# Design review: a minibinder for a Thiomonas Sel1 repeat protein

The starting design is a 79-residue minibinder that lays two helices against a Sel1 repeat family protein from an unclassified Thiomonas, possibly a single domain of it. All structures and binding outcomes here are computed, and none is measured.

Target: MYSNGDGVPQDYAQAVSWLSKAVNQSFAPAEDALGTMYAKGLGVPQDDVIAYELYNISATNASPQHNYAAANREKLGAQMTQRQLAEGQSLTRRMLNMGILNAIKSMR

Starting design: MSKKEKIKKLEKQLEILALAAIAFLKVLKIPIKEARKKGDPDDDDDFDSDNFRSILKSFKEALREIRKELIEARREEKQ

Folding the sequences together gives this model.
Amino acid sequence: MYSNGDGVPQDYAQAVSWLSKAVNQSFAPAEDALGTMYAKGLGVPQDDVIAYELYNISATNASPQHNYAAANREKLGAQMTQRQLAEGQSLTRRMLNMGILNAIKSMR
Amino acid sequence: MSKKEKIKKLEKQLEILALAAIAFLKVLKIPIKEARKKGDPDDDDDFDSDNFRSILKSFKEALREIRKELIEARREEKQ
Repeated sequence: MYSNGDGVPQDYAQAVSWLSKAVNQSFAPAEDALGTMYAKGLGVPQDDVIAYELYNISATNASPQHNYAAANREKLGAQMTQRQLAEGQSLTRRMLNMGILNAIKSMR
Repeated sequence: MSKKEKIKKLEKQLEILALAAIAFLKVLKIPIKEARKKGDPDDDDDFDSDNFRSILKSFKEALREIRKELIEARREEKQ
């Protein structure tokens, strides 16, 4: 019937889809969760740069008392190269110009 | 924006955030078996366990806030 497991369970794909819609509404918890999906490659190709920027945006939207994404950002950043961090700054500018999800799609 | 348009926007936002939270909860159940593969490591929080808990808590807080705004908007519209 269906060929192979392309490795993406339907639950992962559904989570990415709904989290992406919530990111369009600028919900900090969704940005944090989608960042985690990218950091672990769940339903999307793994990408530390995208994850880092989603954590960064989430941390900007969160209150100081509930800034959970800042810890995730710091942990991930400790594993990233300077080149990856610079790519994140470029991604931030594209996110501002064209929107978060459009900028991510432009990276392929 | 009219009061009715504000209510519809909040209803849509609540639906999207709730469905995103439900879908993310399903993802958490997938790795439960993986997280228990080794019971002998200390109960030091690994990145995944604390991260997932904090994200779920922030979803609950955001849903509560939108629900509160929706209740208030509906009350104002009925005046």

The binder's first helix runs along target Phe27, Trp18 and Tyr12, placing Phe24 against target Ala33 and Met37. Its second helix sets Phe59 among target Leu19, Pro29, Ala30 and Ala33, with polar links from Asp48 and Asn51. This design is the current lead as the rounds begin.

## 1. Phe24Glu/Lys57Gln

If Phe24Glu/Lys57Gln is applied to the binder, predicted binding goes down. Glu24 keeps target Ala33 but loses Met37, while Gln57 settles against target Tyr68. The binder's Asn51 also loses its hydrogen bond to target Thr36. A carboxylate is probably a poor substitute for an aromatic ring on this nonpolar patch.

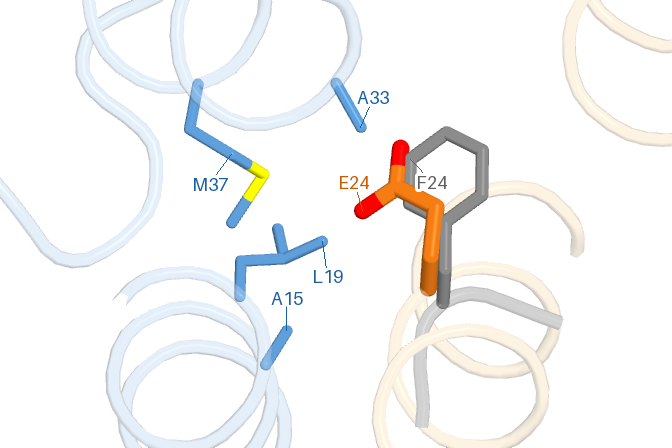
Phe24Glu near target Ala33 and Met37, with the old side chain gray, the new one orange and target residues blue. Each close-up shows one of several predicted models, with close polar atoms joined by dashes; only those that persist from model to model count as bonds in the text.

## 2. Leu17Val/Phe24Arg/Glu61Ile

With the current lead as the baseline, Leu17Val/Phe24Arg/Glu61Ile sharply lowers predicted affinity. No reliable binding arrangement emerges, so new contacts cannot be read. The original residues met target Phe27, the Ala33/Met37 patch and His66, respectively. Burying arginine's charge on that patch is a plausible cause, though not an isolated one.

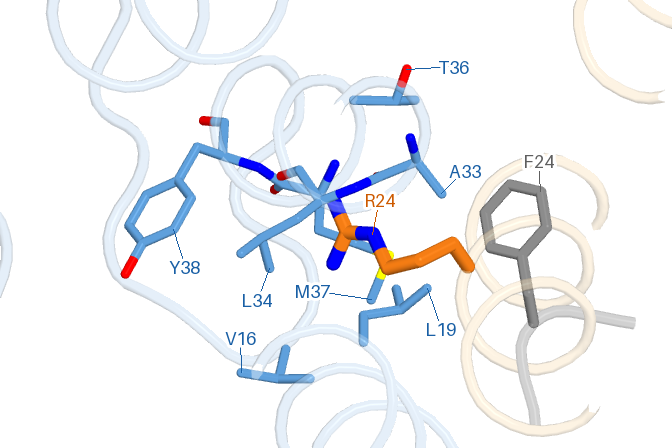
Phe24Arg laid onto the earlier design's pose, near target Leu19, Ala33 and Met37.

## 3. Gln13Val/Ile30Tyr/Ser54Val

The predicted affinity for Gln13Val/Ile30Tyr/Ser54Val is severely compromised. Val13 cannot make glutamine's hydrogen bond to target Gln25 and also leaves Phe27. Tyr30 trades target Tyr12 for a hydrogen bond to Asp11, while Val54 stays on target Tyr68. The new bond apparently cannot offset the losses.

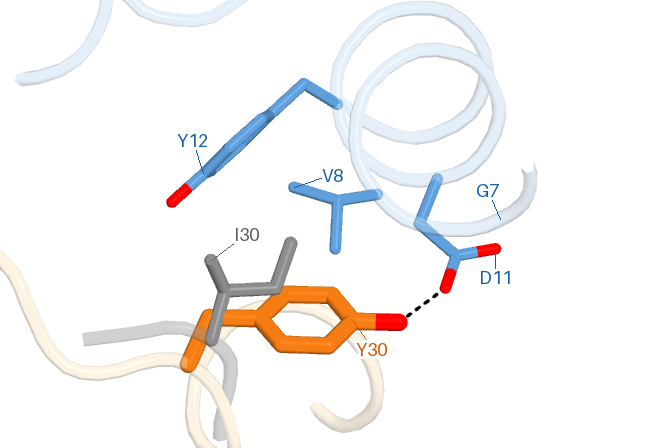
Ile30Tyr beside target Asp11 and Tyr12.

## 4. Phe24Tyr/Val27Arg/Phe52Ser

Against the target, Phe24Tyr/Val27Arg/Phe52Ser makes for a far worse predicted binder. The model cannot place it with confidence. In the lead, Phe24 and Val27 share target Met37, and Phe52 rests on target Lys40. All three replacements add polarity, which may undermine this largely nonpolar packing.

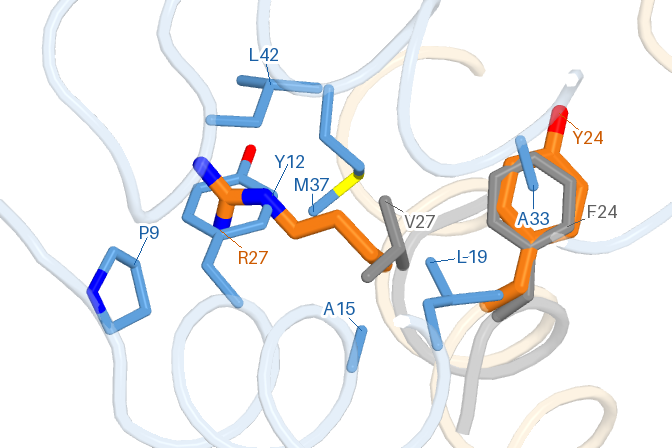
Val27Arg and Phe24Tyr laid onto the earlier design's pose, near target Tyr12, Ala33 and Met37.

## 5. Ser54Leu/Lys57Tyr/Phe59Tyr

As a variant of the current lead, Ser54Leu/Lys57Tyr/Phe59Tyr is expected to bind much more weakly. Leu54 stays on target Tyr68, and Tyr57 lies against both Tyr68 and His66. Tyr59 keeps target Pro29 and Ala30 but exchanges Leu19 and Ala33 for Phe27, suggesting that its hydroxyl fits the hydrophobic pocket poorly.

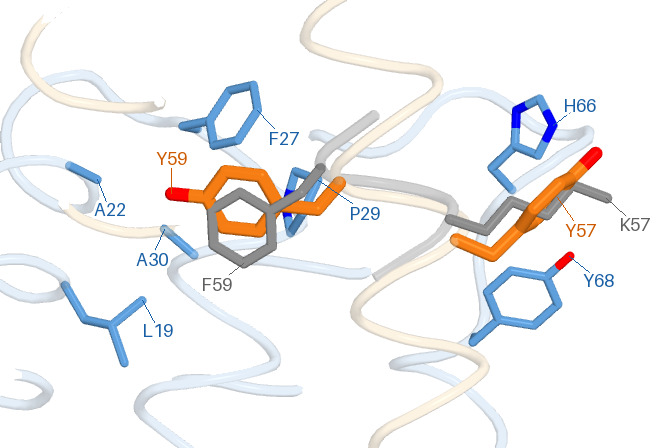
Phe59Tyr and Lys57Tyr with target Leu19, Phe27, Pro29, Ala30, His66 and Tyr68.

## 6. Ile16Val/Leu19Lys/Asn51His

In the Ile16Val/Leu19Lys/Asn51His variant, the modelled hold on the target is essentially unchanged. Val16 still meets target Lys21 and Ala22, and Lys19 still lies on target Trp18. His51 preserves the hydrogen bonds to target Thr36 and Asn72. Each replacement seems able to do its predecessor's job, but the lead stays.

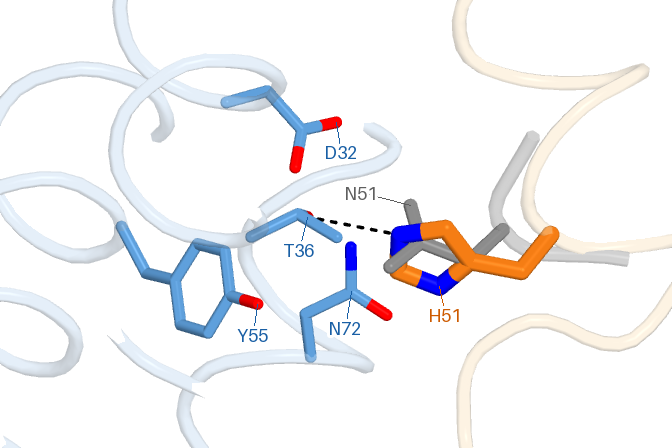
Asn51His beside target Thr36 and Asn72.

## 7. Ala20Gly/Ala23Glu/Phe24Ile

If Ala20Gly/Ala23Glu/Phe24Ile is applied, predicted binding drops steeply. The complex has no dependable pose. Both original alanines sit against target Trp18. Glycine removes a methyl group and tends to destabilize helices, glutamate brings bulk and charge, and isoleucine gives up the ring at position 24. Any of these could contribute.

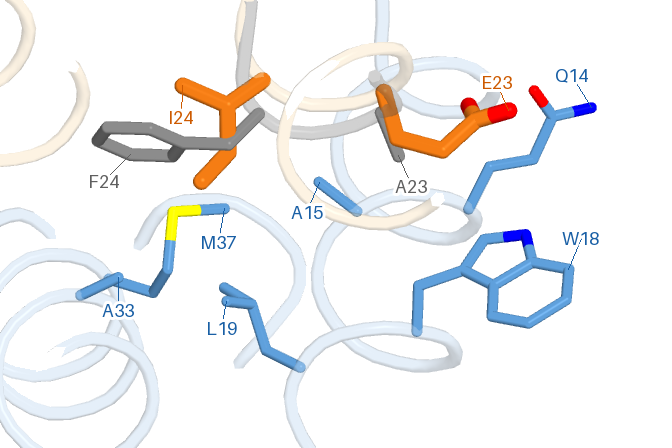
Ala23Glu and Phe24Ile near target Ala15, Trp18, Ala33 and Met37.

## 8. Leu17Arg/Glu61Pro

Relative to the current lead, Leu17Arg/Glu61Pro keeps predicted affinity near baseline. Arg17 retains target Phe27 and adds a hydrogen bond to Gln25, while Pro61 still touches target His66. The binder's Gln13 and Ile66 slip off Phe27, so gains and losses may cancel. Neither mutation is kept.

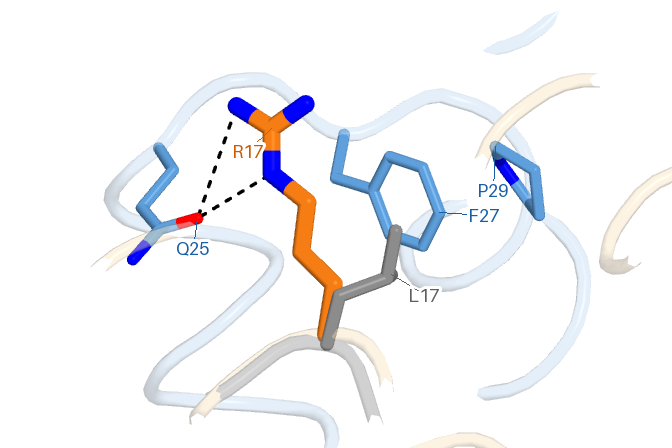
Leu17Arg beside target Gln25 and Phe27.

## 9. Leu17Thr/Leu19Glu/Ala23Leu

For Leu17Thr/Leu19Glu/Ala23Leu, predicted affinity is heavily compromised. Thr17 and Glu19 keep their target partners, Phe27 and Trp18. Leu23 adds target Gln14 to Ala15 and Trp18, yet the binder's Gln13 and Ile66 leave target Phe27, and its Ala62 leaves Pro29. The larger residue at 23 may be nudging the helices out of position.

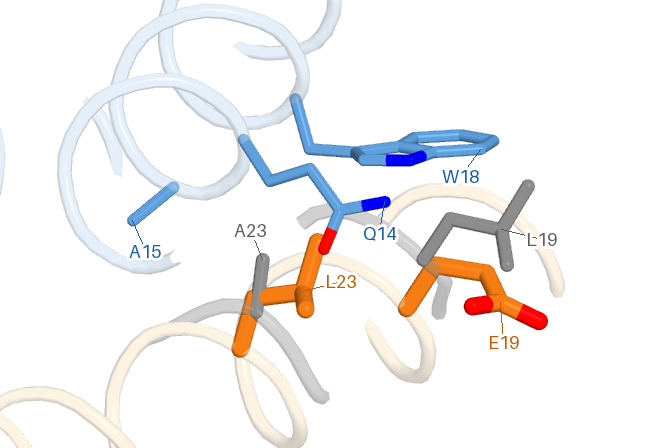
Ala23Leu and Leu19Glu near target Gln14, Ala15 and Trp18.

## 10. Gln13Met/Leu19Val/Phe59Met

Gln13Met/Leu19Val/Phe59Met makes for a worse binder in the prediction. Met13 only grazes target Gln25, without the hydrogen bond, while Val19 stays on target Trp18. Met59 keeps target Pro29 and gains Phe27 but loses Leu19, Ala30 and Ala33. A flexible chain probably fills this pocket less well than a flat ring.

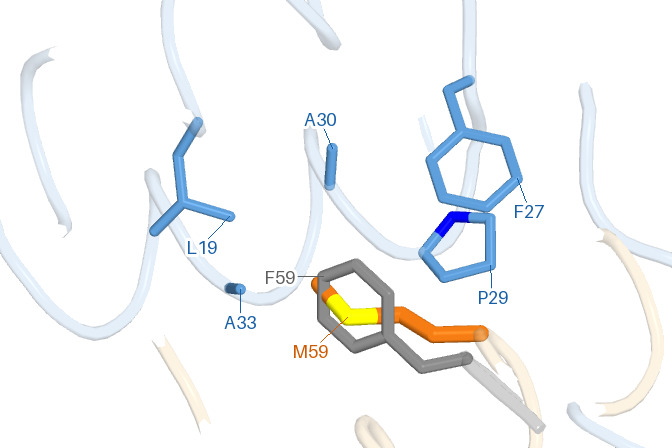
Phe59Met among target Leu19, Phe27, Pro29, Ala30 and Ala33.

## 11. Asp48Ser/Phe59Val

Compared with the current lead, Asp48Ser/Phe59Val is predicted to be a far weaker binder. Ser48 gives up the salt bridge to target Lys40 and finds no lasting replacement. Val59 reaches only target Pro29, leaving most of the pocket vacant. Both losses are plausible causes and cannot be separated here.

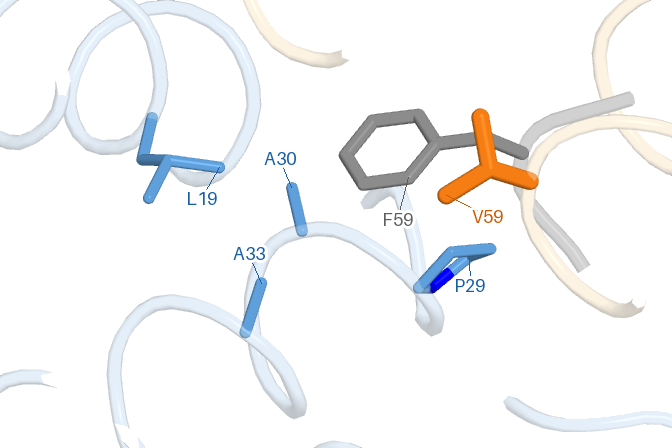
Phe59Val among target Leu19, Pro29, Ala30 and Ala33.

## 12. Phe24Glu/Phe47Pro/Asn51His

In the Phe24Glu/Phe47Pro/Asn51His variant, the predicted hold on the target is weaker. Glu24 again loses target Met37, and Pro47, in the binder's loop, lets go of target Lys75. His51 bonds to target Thr36 but no longer Asn72. Histidine was tolerated in round 6, so suspicion falls mainly on the two lost rings.

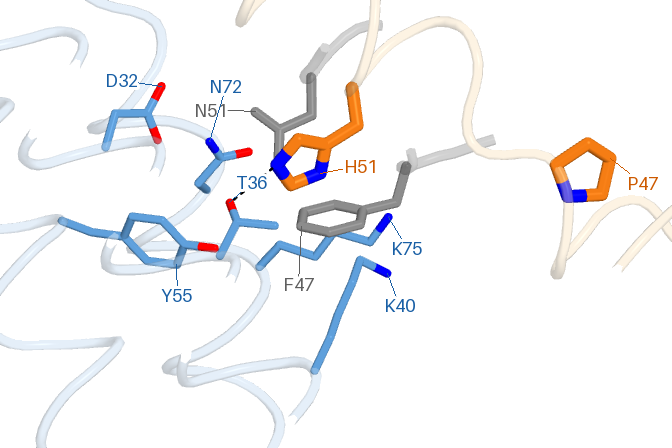
Asn51His and Phe47Pro near target Thr36, Asn72 and Lys75.

## 13. Ala20Gln/Lys57Tyr

If Ala20Gln/Lys57Tyr is applied, computed binding falls sharply. No convincing complex forms. The binder's Ala20 sits close against target Trp18 and Leu19, where glutamine probably lacks room. Tyr57 still allowed a defined pose in round 5, which points toward position 20, although tyrosine is not cleared.

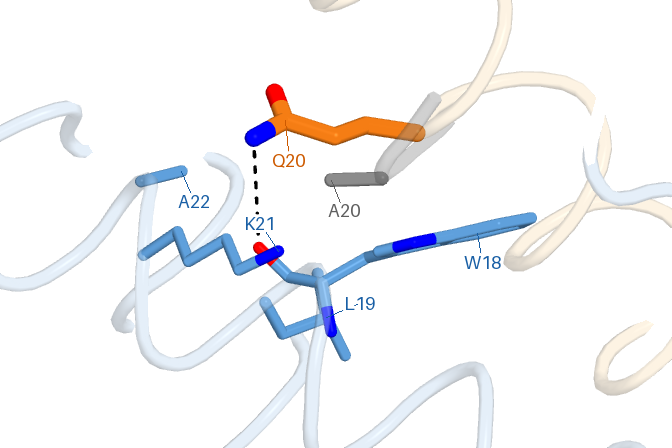
Ala20Gln near target Trp18, Leu19 and Ala22.

## 14. Ser54Asn/Ile66Leu

With the current lead as the baseline, Ser54Asn/Ile66Leu raises predicted affinity. Asn54 lies on target Tyr68 and Leu66 on target Phe27, just as their predecessors did, so the contacts do not explain the gain. An amide may cover the tyrosine better, or leucine may suit the helix better. Both mutations carry forward into the new lead.

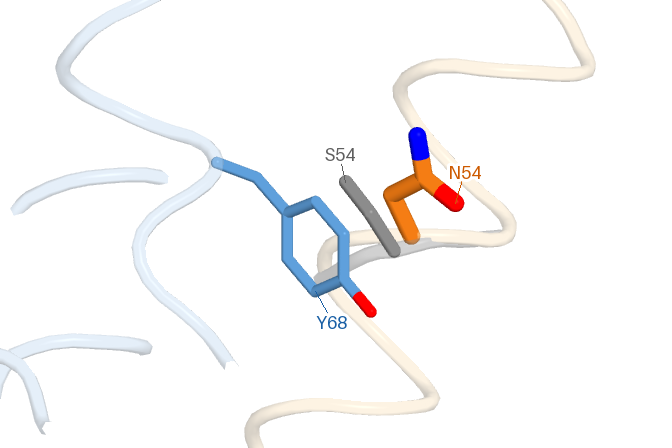
Ser54Asn beside target Tyr68.

## 15. Leu19Glu/Pro31Val/Lys57Glu

Predicted affinity for Leu19Glu/Pro31Val/Lys57Glu is improved. Glu19 stays on target Trp18, and Val31 brushes target Tyr12 and Leu42, where proline had no steady partner. Glu57 shifts a faint contact from target Tyr68 to His66, and the binder's Ile30 gains target Asp11.

Removing proline may regularize the first helix, but no single mutation can be credited. Glu19's presence here suggests it was not the main problem in round 9. All three join the lead.

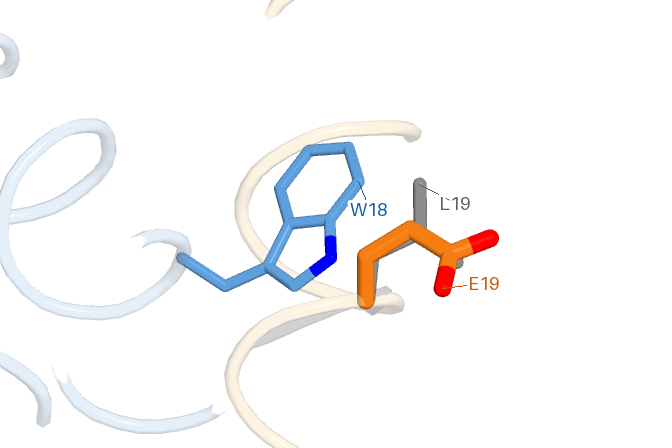
Leu19Glu beside target Trp18.

## 16. Ala20Val/Phe47Leu/Leu66Lys

Against the target, Ala20Val/Phe47Leu/Leu66Lys makes for a worse predicted binder. Val20 keeps target Trp18 and Leu19, and Lys66 keeps target Phe27, but Leu47 loses target Lys75. The binder's Phe24 and Ser58 also part from target Met37 and Tyr68, respectively, perhaps because valine's bulk props the interface open. The lead stands.

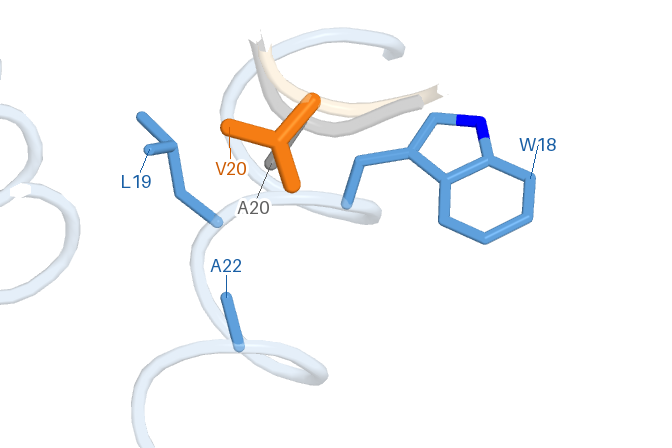
Ala20Val near target Trp18, Leu19 and Ala22.

## The final design

The best design comes from round 15 and carries Leu19Glu/Pro31Val/Ser54Asn/Lys57Glu/Ile66Leu. Its interface is modelled with confidence, and it is predicted to bind far better than the start.

Final design: MSKKEKIKKLEKQLEILAEAAIAFLKVLKIVIKEARKKGDPDDDDDFDSDNFRNILESFKEALRELRKELIEARREEKQ

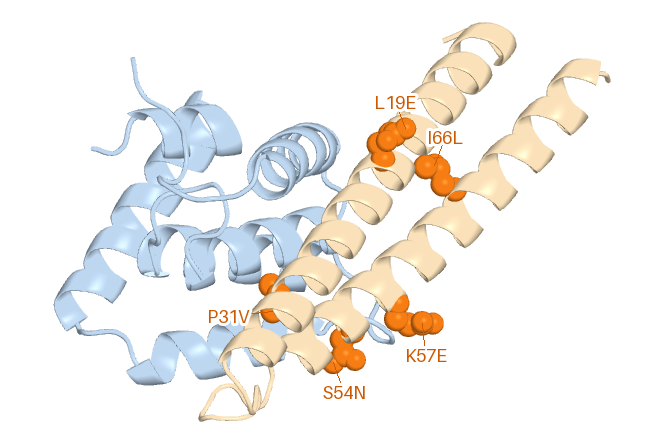
The whole final complex, with the target pale blue, the binder pale orange and side chains that differ from the start as orange spheres.

## What the target wants

Every round combines mutations, so these preferences are inferences. The predictions favor phenylalanine at binder position 24, against target Ala33 and Met37, and at 59, in the pocket formed by target Leu19, Pro29, Ala30 and Ala33. They favor alanine at binder positions 20 and 23, close against target Trp18. Every variant altering any of these four positions is predicted to bind worse.

Around that core, they favor binder Val27 and Ile30 on target Tyr12, Phe47 on target Lys75, and Phe52 on target Lys40. The polar links worth keeping run from binder Gln13 to target Gln25, Asp48 to target Lys40, and Asn51 (or histidine) to target Thr36 and Asn72.

Binder positions 16, 17, 19 and 61 appear more forgiving. The predicted gains come from the margins, with Asn54/Leu66 as one set and Glu19/Val31/Glu57 as another. The predictions argue against charge or added polarity in the hydrophobic core, smaller side chains in place of its rings, and extra bulk at the two alanines.